The target was the ATP-dependent Clp protease adapter protein ClpS.

Target sequence: MSTSISTIEKPSVSTVRKIAPRYRVLLHNDDFNSMEYVVEALIETVPSLTAPQAIDIMMQTHNTGIGLVIVCEMEHAEFYCEGLKGKGLTSTIEPEE

Starting nanobody (VHH), numbered sequentially along the chain: QVQLQESGGGLVQPGGSLRLSCAASGSIFNILVAGWYRQPPGKQREWVATIFRLGTTFYADSVKGRFAISRDNAKNTVYLQMNDLKPEDTAVYYCNARTRGGESWGQGTQVTVSS

Folding the sequences together gives this model.
């Protein structure tokens, strides 16, 4: 499964599953929010991020259109994604695969 | 790519001050984010300070209140004013610039704080 989707995909148990899948939390570029605001929003929403990590993510997003915020288990990824959206940013999640 | 050259490092006593300079080749207006990093002896490189093109700054907790980052567009230069220096500030200091085309690093300048 390599397709990114905007709806939450519930994990399923299968006979080949060995480790619960992890999810990427992605940030998408926008023209409405300042670079400084994006950095502050990242730090506030994802407490494990340091300022330089948030700056790196913001710059990746600005330069390429998409930035990798964090890789974590599904419940945390959903929480962070919703937090970023609540701050006016554009965020999605996808399986790490 | 922007080329960066640091200067202003040296040996200083605790409590002293130094000003580091980072001269940028080409137009500094292409530099969206500039920053200073440092690598203490035997440790990993760590972030010190950042300045955005529009002037907003961020500082590591360990240097907040003692260090000041600034940029001078007329001189195509980014500065780090370091006051109240401590032995823990001993490191090679690197300038970093981020443009739409990517990231550039200087060669580094040594700062040694010793009595």

All structures and outcomes here were computed predictions, not measurements.

## Mutant 1: L32R

With L32R, the binder was predicted to bind less strongly. Its Leu32, in CDR1, had rested against the target's Met35, whereas the mutant could not be placed on the target with confidence. A charged side chain probably suited this nonpolar contact poorly. The starting design remained the running best.

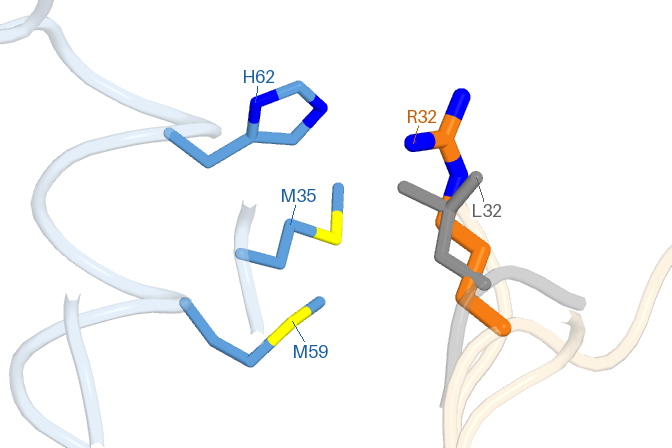
L32R near target Met35, Met59 and His62, with the old side chain in gray, the new one in orange and target residues in blue. Each close-up shows one of several predicted models, with close polar atoms joined by dashes; some don't hold up in repeat predictions, and the text doesn't count them.

## Mutant 2: T50R/F52T/R100T

Against the running best, T50R/F52T/R100T lost heavily on predicted affinity. The binder's Thr50 had touched target Ile55, its Phe52 had covered Met35, Glu36, Val39 and Met58, and its Arg100 had hydrogen-bonded to His62. With all three changed, no reliable binding arrangement emerged, and no single mutation could be blamed.

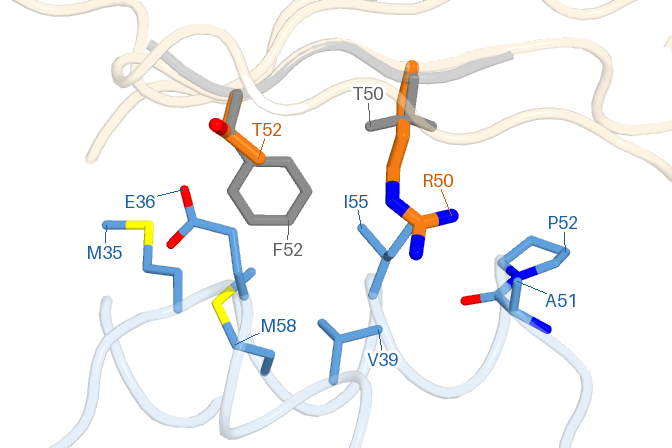
F52T and T50R laid onto the earlier design's pose, near target Met35, Glu36, Val39, Ile55 and Met58.

## Mutant 3: L32I

Grafting L32I onto the running best left its modelled grip about the same. The binder's Ile32 kept the contact with target Met35 and also reached Met59. Exchanging one aliphatic side chain for another preserved the chemistry, and the extra contact brought no clear benefit, so leucine stayed.

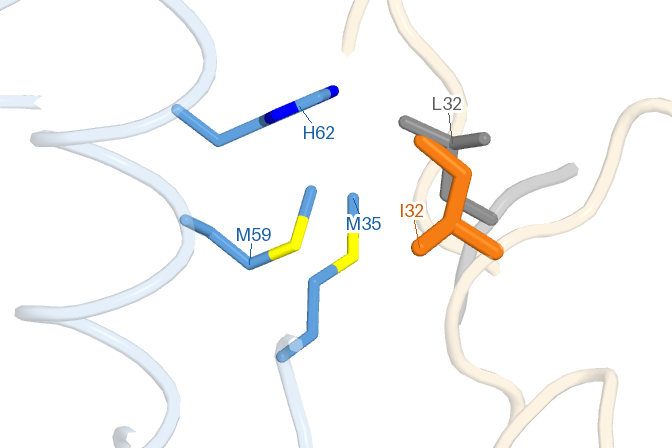
L32I beside target Met35, Met59 and His62.

## Mutant 4: L32Y

The prediction for L32Y was probably no real difference in affinity. The binder's Tyr32 lay against target Met35 and extended to His62. The position apparently had room for an aromatic ring, but the mutation was not kept.

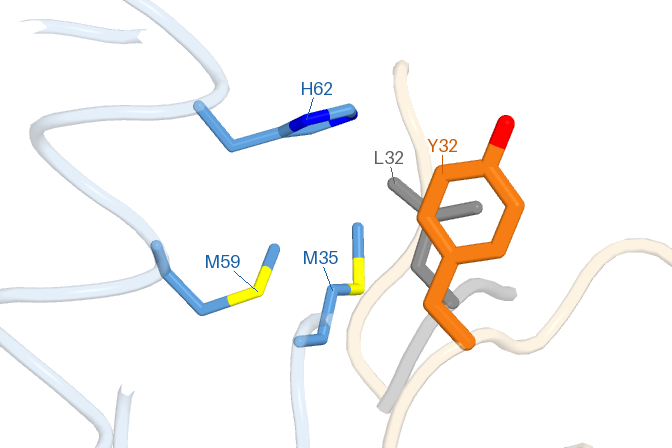
L32Y beside target Met35, Met59 and His62.

## Mutant 5: F52L/T56K

Once given F52L/T56K in CDR2, the binder was predicted to bind far more strongly. Its Leu52 kept only target Glu36 from the patch that phenylalanine had covered. Its Lys56 gave up threonine's hydrogen bond to Glu36 but still lay against that residue, and formed a salt bridge with target Glu40.

Elsewhere, binder Val33 met target Ile55, and binder Leu54 gained packing and a backbone hydrogen bond with Glu36. A positive charge facing acidic residues plausibly helped, as might a smaller residue 52 that let the loop settle, though neither mutation was tested alone. This mutant became the running best.

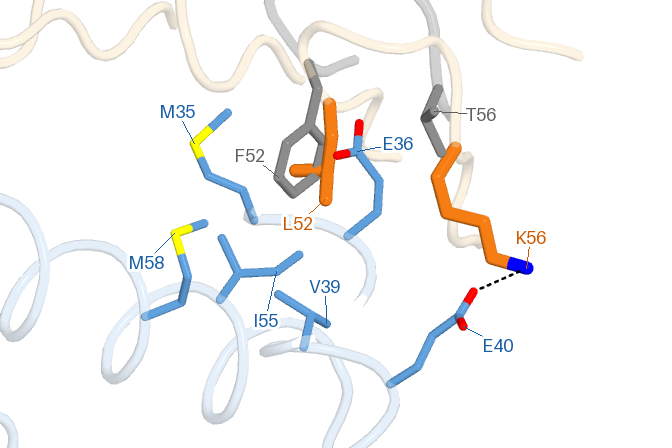
F52L and T56K with target Met35, Glu36, Val39, Glu40, Ile55 and Met58.

## Mutant 6: F58T

Set against the new running best, F58T fell far behind on predicted affinity. The binder's Phe58 had spanned a hydrophobic patch of target Val39, Ile43, Ala51 and Ile55, of which threonine reached only Ala51. In this design, the ring seemed to provide coverage that a short polar side chain could not.

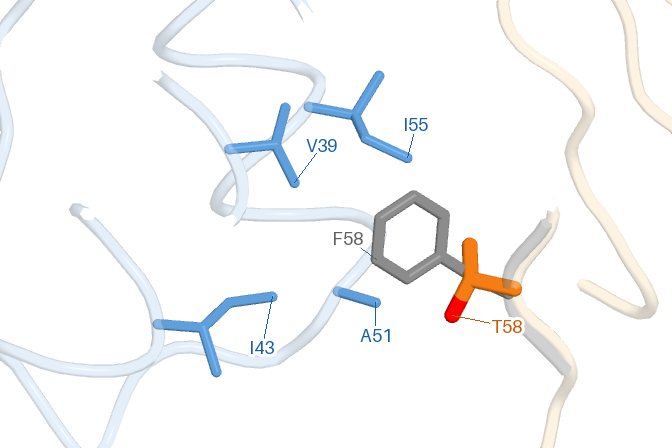
F58T with target Val39, Ile43, Ala51 and Ile55.

## Mutant 7: L52G/L54F/R98L

Adding L52G/L54F/R98L greatly loosened the modelled grip. The binder's Leu52 and Leu54 had both contacted target Glu36, while its Arg98, in CDR3, had formed a salt bridge with Asp56 and leaned on Met59. Leucine could not supply that charge pair, one plausible cost, but the mutant's placement was too uncertain to reveal its contacts.

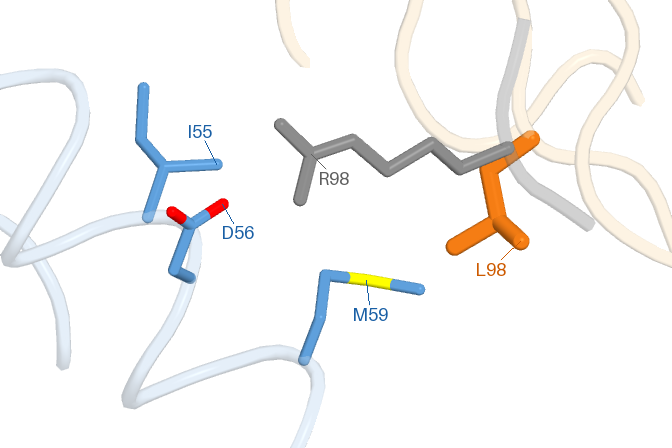
R98L laid onto the earlier design's pose, near target Ile55, Asp56 and Met59.

## Mutant 8: V33A/R98K

The computed verdict on V33A/R98K was a probable loss in affinity. The binder's Val33, in CDR1, had touched target Ile55 and Met59, whereas alanine found no consistent partner. Binder Lys98 retained both the salt bridge to Asp56 and the contact with Met59. This mutant alone could not show which mutation was responsible.

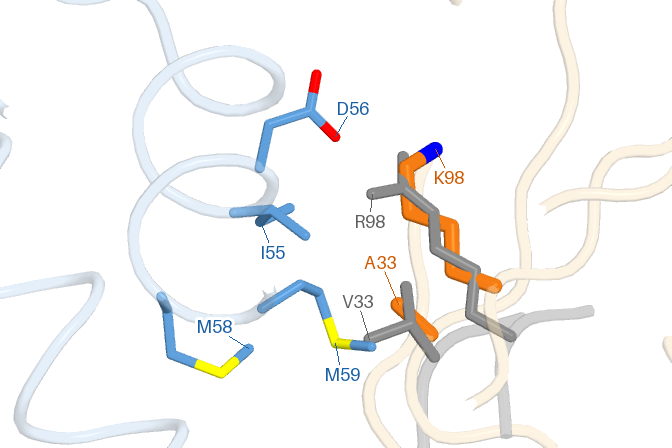
R98K and V33A with target Ile55, Asp56, Met58 and Met59.

## Mutant 9: V33A

With V33A alone, the binder was expected to bind more strongly, although its Ala33 only grazed target Ile55. New contacts joined binder Trp47 to target Thr50, binder Thr50 to target Ala51, and binder Leu52 to target Val39. Meanwhile, the binder's Thr50, Lys56 and Phe58 let go of target Ile55, Glu36 and Val39, respectively.

The smaller side chain may have allowed the binder to reseat itself. The comparison also implicated R98K in the previous loss, despite its preserved contacts. V33A was carried forward.

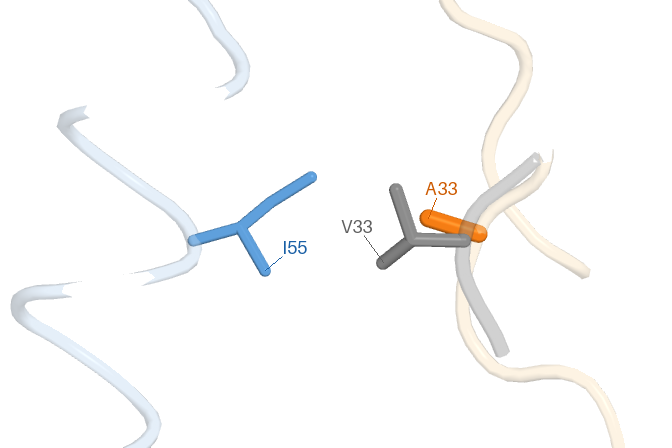
V33A near target Ile55, with the old binder laid onto the new pose.

## Mutant 10: T50V

Compared with the running best, T50V lost on predicted affinity. This CDR2 position switched from target Ala51 to Ile55, and binder Arg100 lost its contact with target Met35. Valine resembles threonine in shape but has a methyl in place of the hydroxyl, which may have nudged the binder into a less favorable fit.

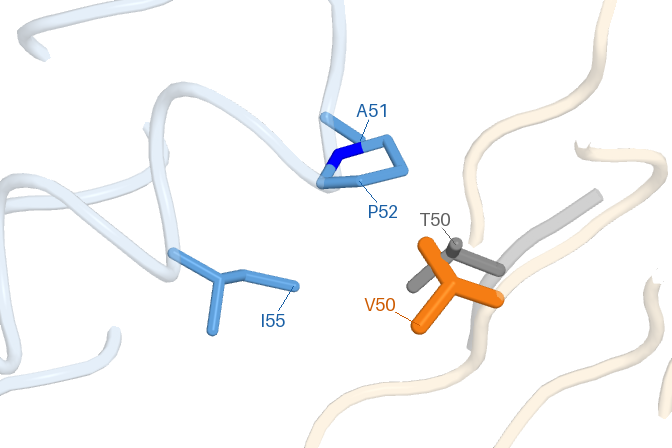
T50V with target Ala51, Pro52 and Ile55.

## Mutant 11: L32I/A34M/R98K

Introducing L32I/A34M/R98K left the predicted grip essentially unchanged. Binder Ile32 touched target Met59 as leucine had, and binder residue 34 made no lasting contact in either form. The binder's Lys98 kept the salt bridge to target Asp56 and added packing against Pro52 and Ile55. Lysine was either tolerated here or offset by the other mutations. None was retained.

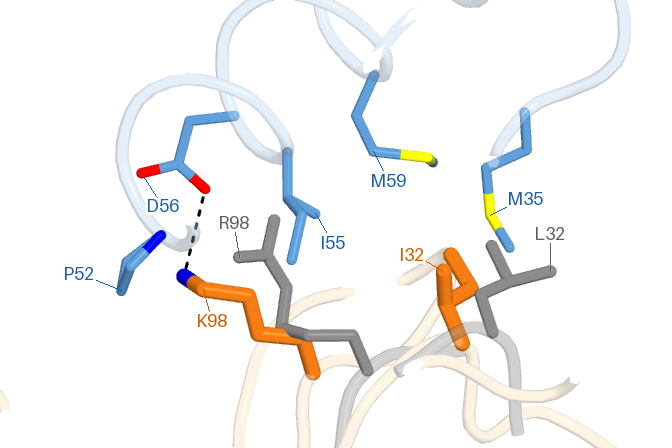
R98K and L32I with target Met35, Pro52, Ile55, Asp56 and Met59.

## Mutant 12: L32F/A33T

For L32F/A33T, the prediction pointed to a loss in affinity. Binder Phe32 reached target Met35, Ile55 and Met58 in place of Met59, and binder Thr33 pressed against Ile55. However, the binder's Thr50 parted from target Ala51, and its Leu52 from Val39 and Ile55. Enlarging both neighbors may have undone the fit that Ala33 had allowed.

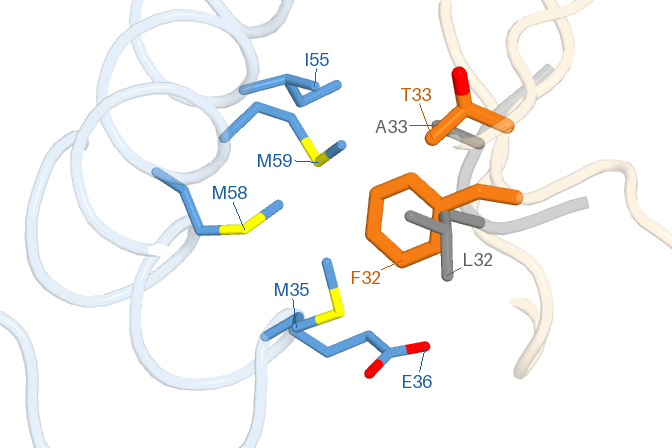
L32F and A33T with target Met35, Glu36, Ile55, Met58 and Met59.

## Mutant 13: K56N

Carrying K56N, the binder was predicted to bind less strongly. Its Lys56 had lain along target Glu40, and asparagine hydrogen-bonded to the same residue. That bond apparently did not make up for lysine's length and positive charge, which can attract an acidic surface even without a direct salt bridge.

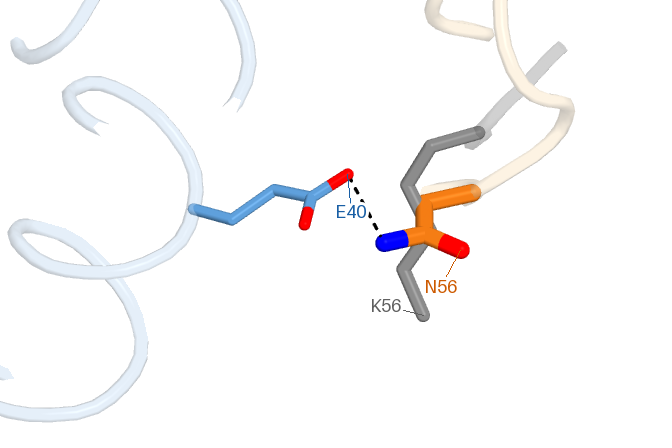
K56N beside target Glu40.

## Mutant 14: L54I/R98I/T99N

Against the running best, L54I/R98I/T99N lost by a wide margin on computed affinity. Binder Ile54 still touched target Glu36, and binder Asn99 merely brushed Met59, where threonine had made no stable contact. The binder's Ile98 met target Ile55 but could not pair with Asp56. Losing that salt bridge was the likeliest cause, though it was not isolated.

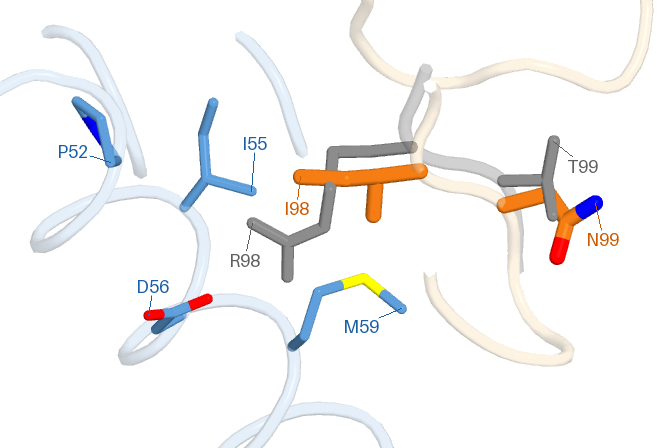
R98I and T99N with target Pro52, Ile55, Asp56 and Met59.

## Mutant 15: L54K/G55D/R100S

Grafting on L54K/G55D/R100S made little difference to the modelled grip. Binder Lys54 lost leucine's contact with target Glu36, and binder residue 55 remained uninvolved. The binder's Ser100 only skimmed target Met59, whereas arginine had touched Met35 and hydrogen-bonded to His62. The contacts did not explain why these losses cost so little. The running best stood.

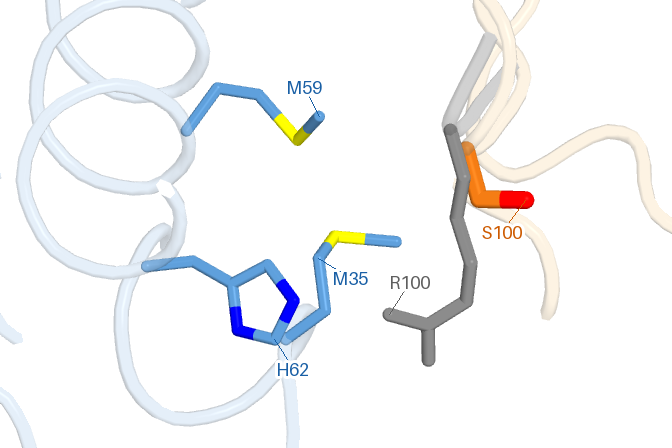
R100S with target Met35, Met59 and His62.

## Mutant 16: L52I/R53S/R98K

The computed reading of L52I/R53S/R98K was probably a large loss in affinity. Binder Ile52 kept target Glu36 and Ile55 but missed Val39, and serine at binder position 53 removed arginine's salt bridge to Glu36. Binder Lys98 still paired with target Asp56, and binder Lys56 gained a salt bridge to Glu40. The lost Glu36 pairing was a reasonable suspect, but either other mutation could have contributed.

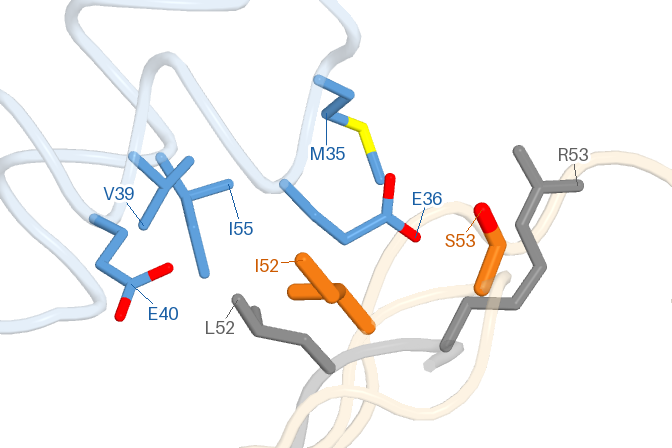
L52I and R53S with target Met35, Glu36, Val39, Glu40 and Ile55.

## Mutant 17: L32F/L54Q/F58T

With L32F/L54Q/F58T, the binder was predicted to bind more strongly. Its Phe32 covered target Met35, Ile55, Met58 and Met59, where leucine had reached only Met59. Its Gln54 stayed against target Glu36 and added hydrogen bonds to that residue's backbone and to Glu40. Its Thr58 scarcely reached target Ile43 and Ala51. Nearby, binder Lys56 formed a salt bridge with target Glu44, binder Arg53 settled against Glu36, and binder Leu52 traded Glu36 and Ile55 for Glu40.

Aromatic rings pack well among methionines and amides suit polar surfaces, so both may have helped. F58T had been very costly earlier, but Phe58 had since left target Val39 and Ile55, perhaps making it easier to spare. All three mutations were carried forward.

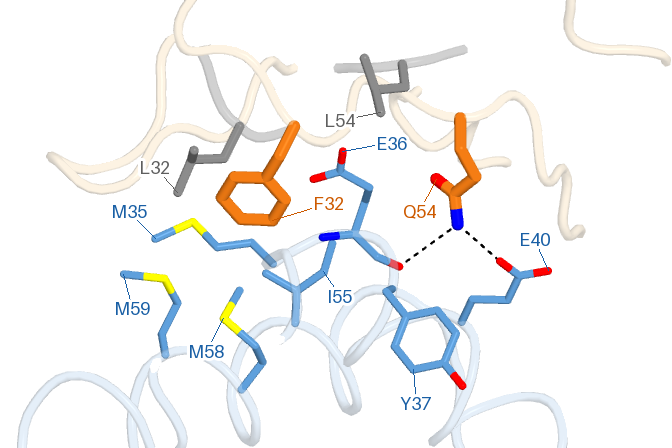
L32F and L54Q with target Met35, Glu36, Glu40, Ile55, Met58 and Met59.

## Mutant 18: L52G/R100H

Next to the running best, L52G/R100H lost badly on predicted affinity. Glycine removed binder Leu52's packing against target Val39 and Glu40. Binder His100 hardly reached target His62, giving up arginine's hydrogen bond there and its contact with Met35. Although binder Phe32 gained target Glu36 and Val39, the binder's Gln54 lost its hydrogen bonds and its Arg53 lost packing against Glu36. A flexible glycine may have unsettled CDR2, though R100H could have shared the blame.

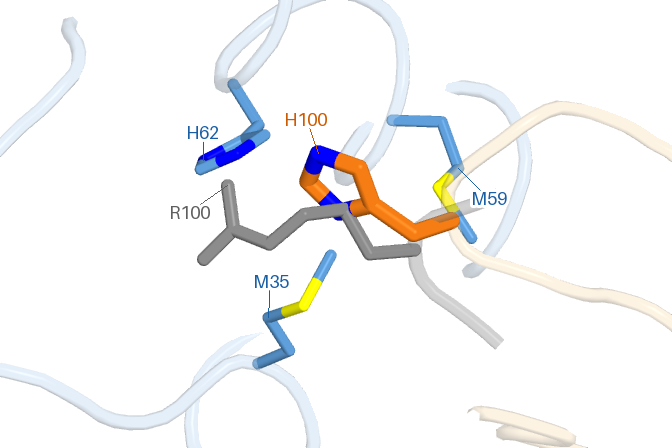
R100H with target Met35, Met59 and His62.

## The final design

The overall best was mutant 17, which carried L32F/V33A/F52L/L54Q/T56K/F58T relative to the start. It was predicted to bind far more strongly than the starting design, with a confidently modelled interface.

Final sequence: QVQLQESGGGLVQPGGSLRLSCAASGSIFNIFAAGWYRQPPGKQREWVATILRQGKTTYADSVKGRFAISRDNAKNTVYLQMNDLKPEDTAVYYCNARTRGGESWGQGTQVTVSS

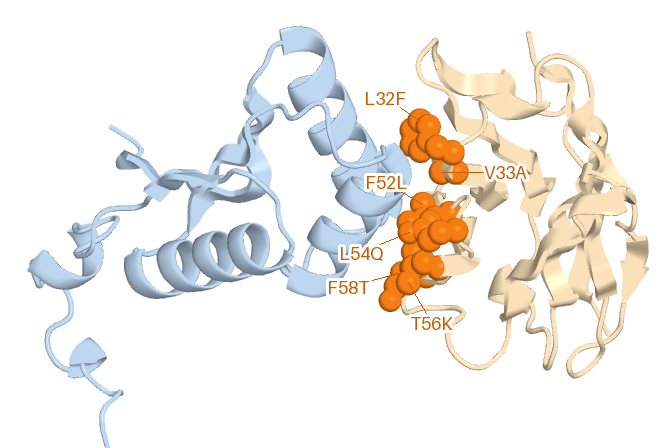
The whole final complex, with the target in pale blue, the binder in pale orange and side chains that differ from the start as orange spheres.

## What ClpS wants from a binder

On this largely helical site, the predictions favored positive and polar side chains facing the acidic residues. Binder Arg53 paired with target Glu36, Lys56 with target Glu44 and Arg98 with target Asp56, while binder Gln54 hydrogen-bonded to Glu36 and Glu40.

They also favored well-fitted nonpolar packing: binder Phe32 among the target's methionines and Ile55, a small Ala33 beside it, and binder Leu52 against target Val39. The binder's Thr50 and framework Tyr37 and Trp47 covered the target stretch from Thr50 to Pro52. Binder Arg100 engaged target Met35 and His62, although one combination replaced it without clear cost.

The predictions argued against arginine at binder position 32, valine at 50 and asparagine at 56, and against combinations that put glycine at 52 or removed the positive charge at 53 or 98. Shrinking Phe58 was disfavored while it spanned the hydrophobic patch, and was accommodated only alongside other changes.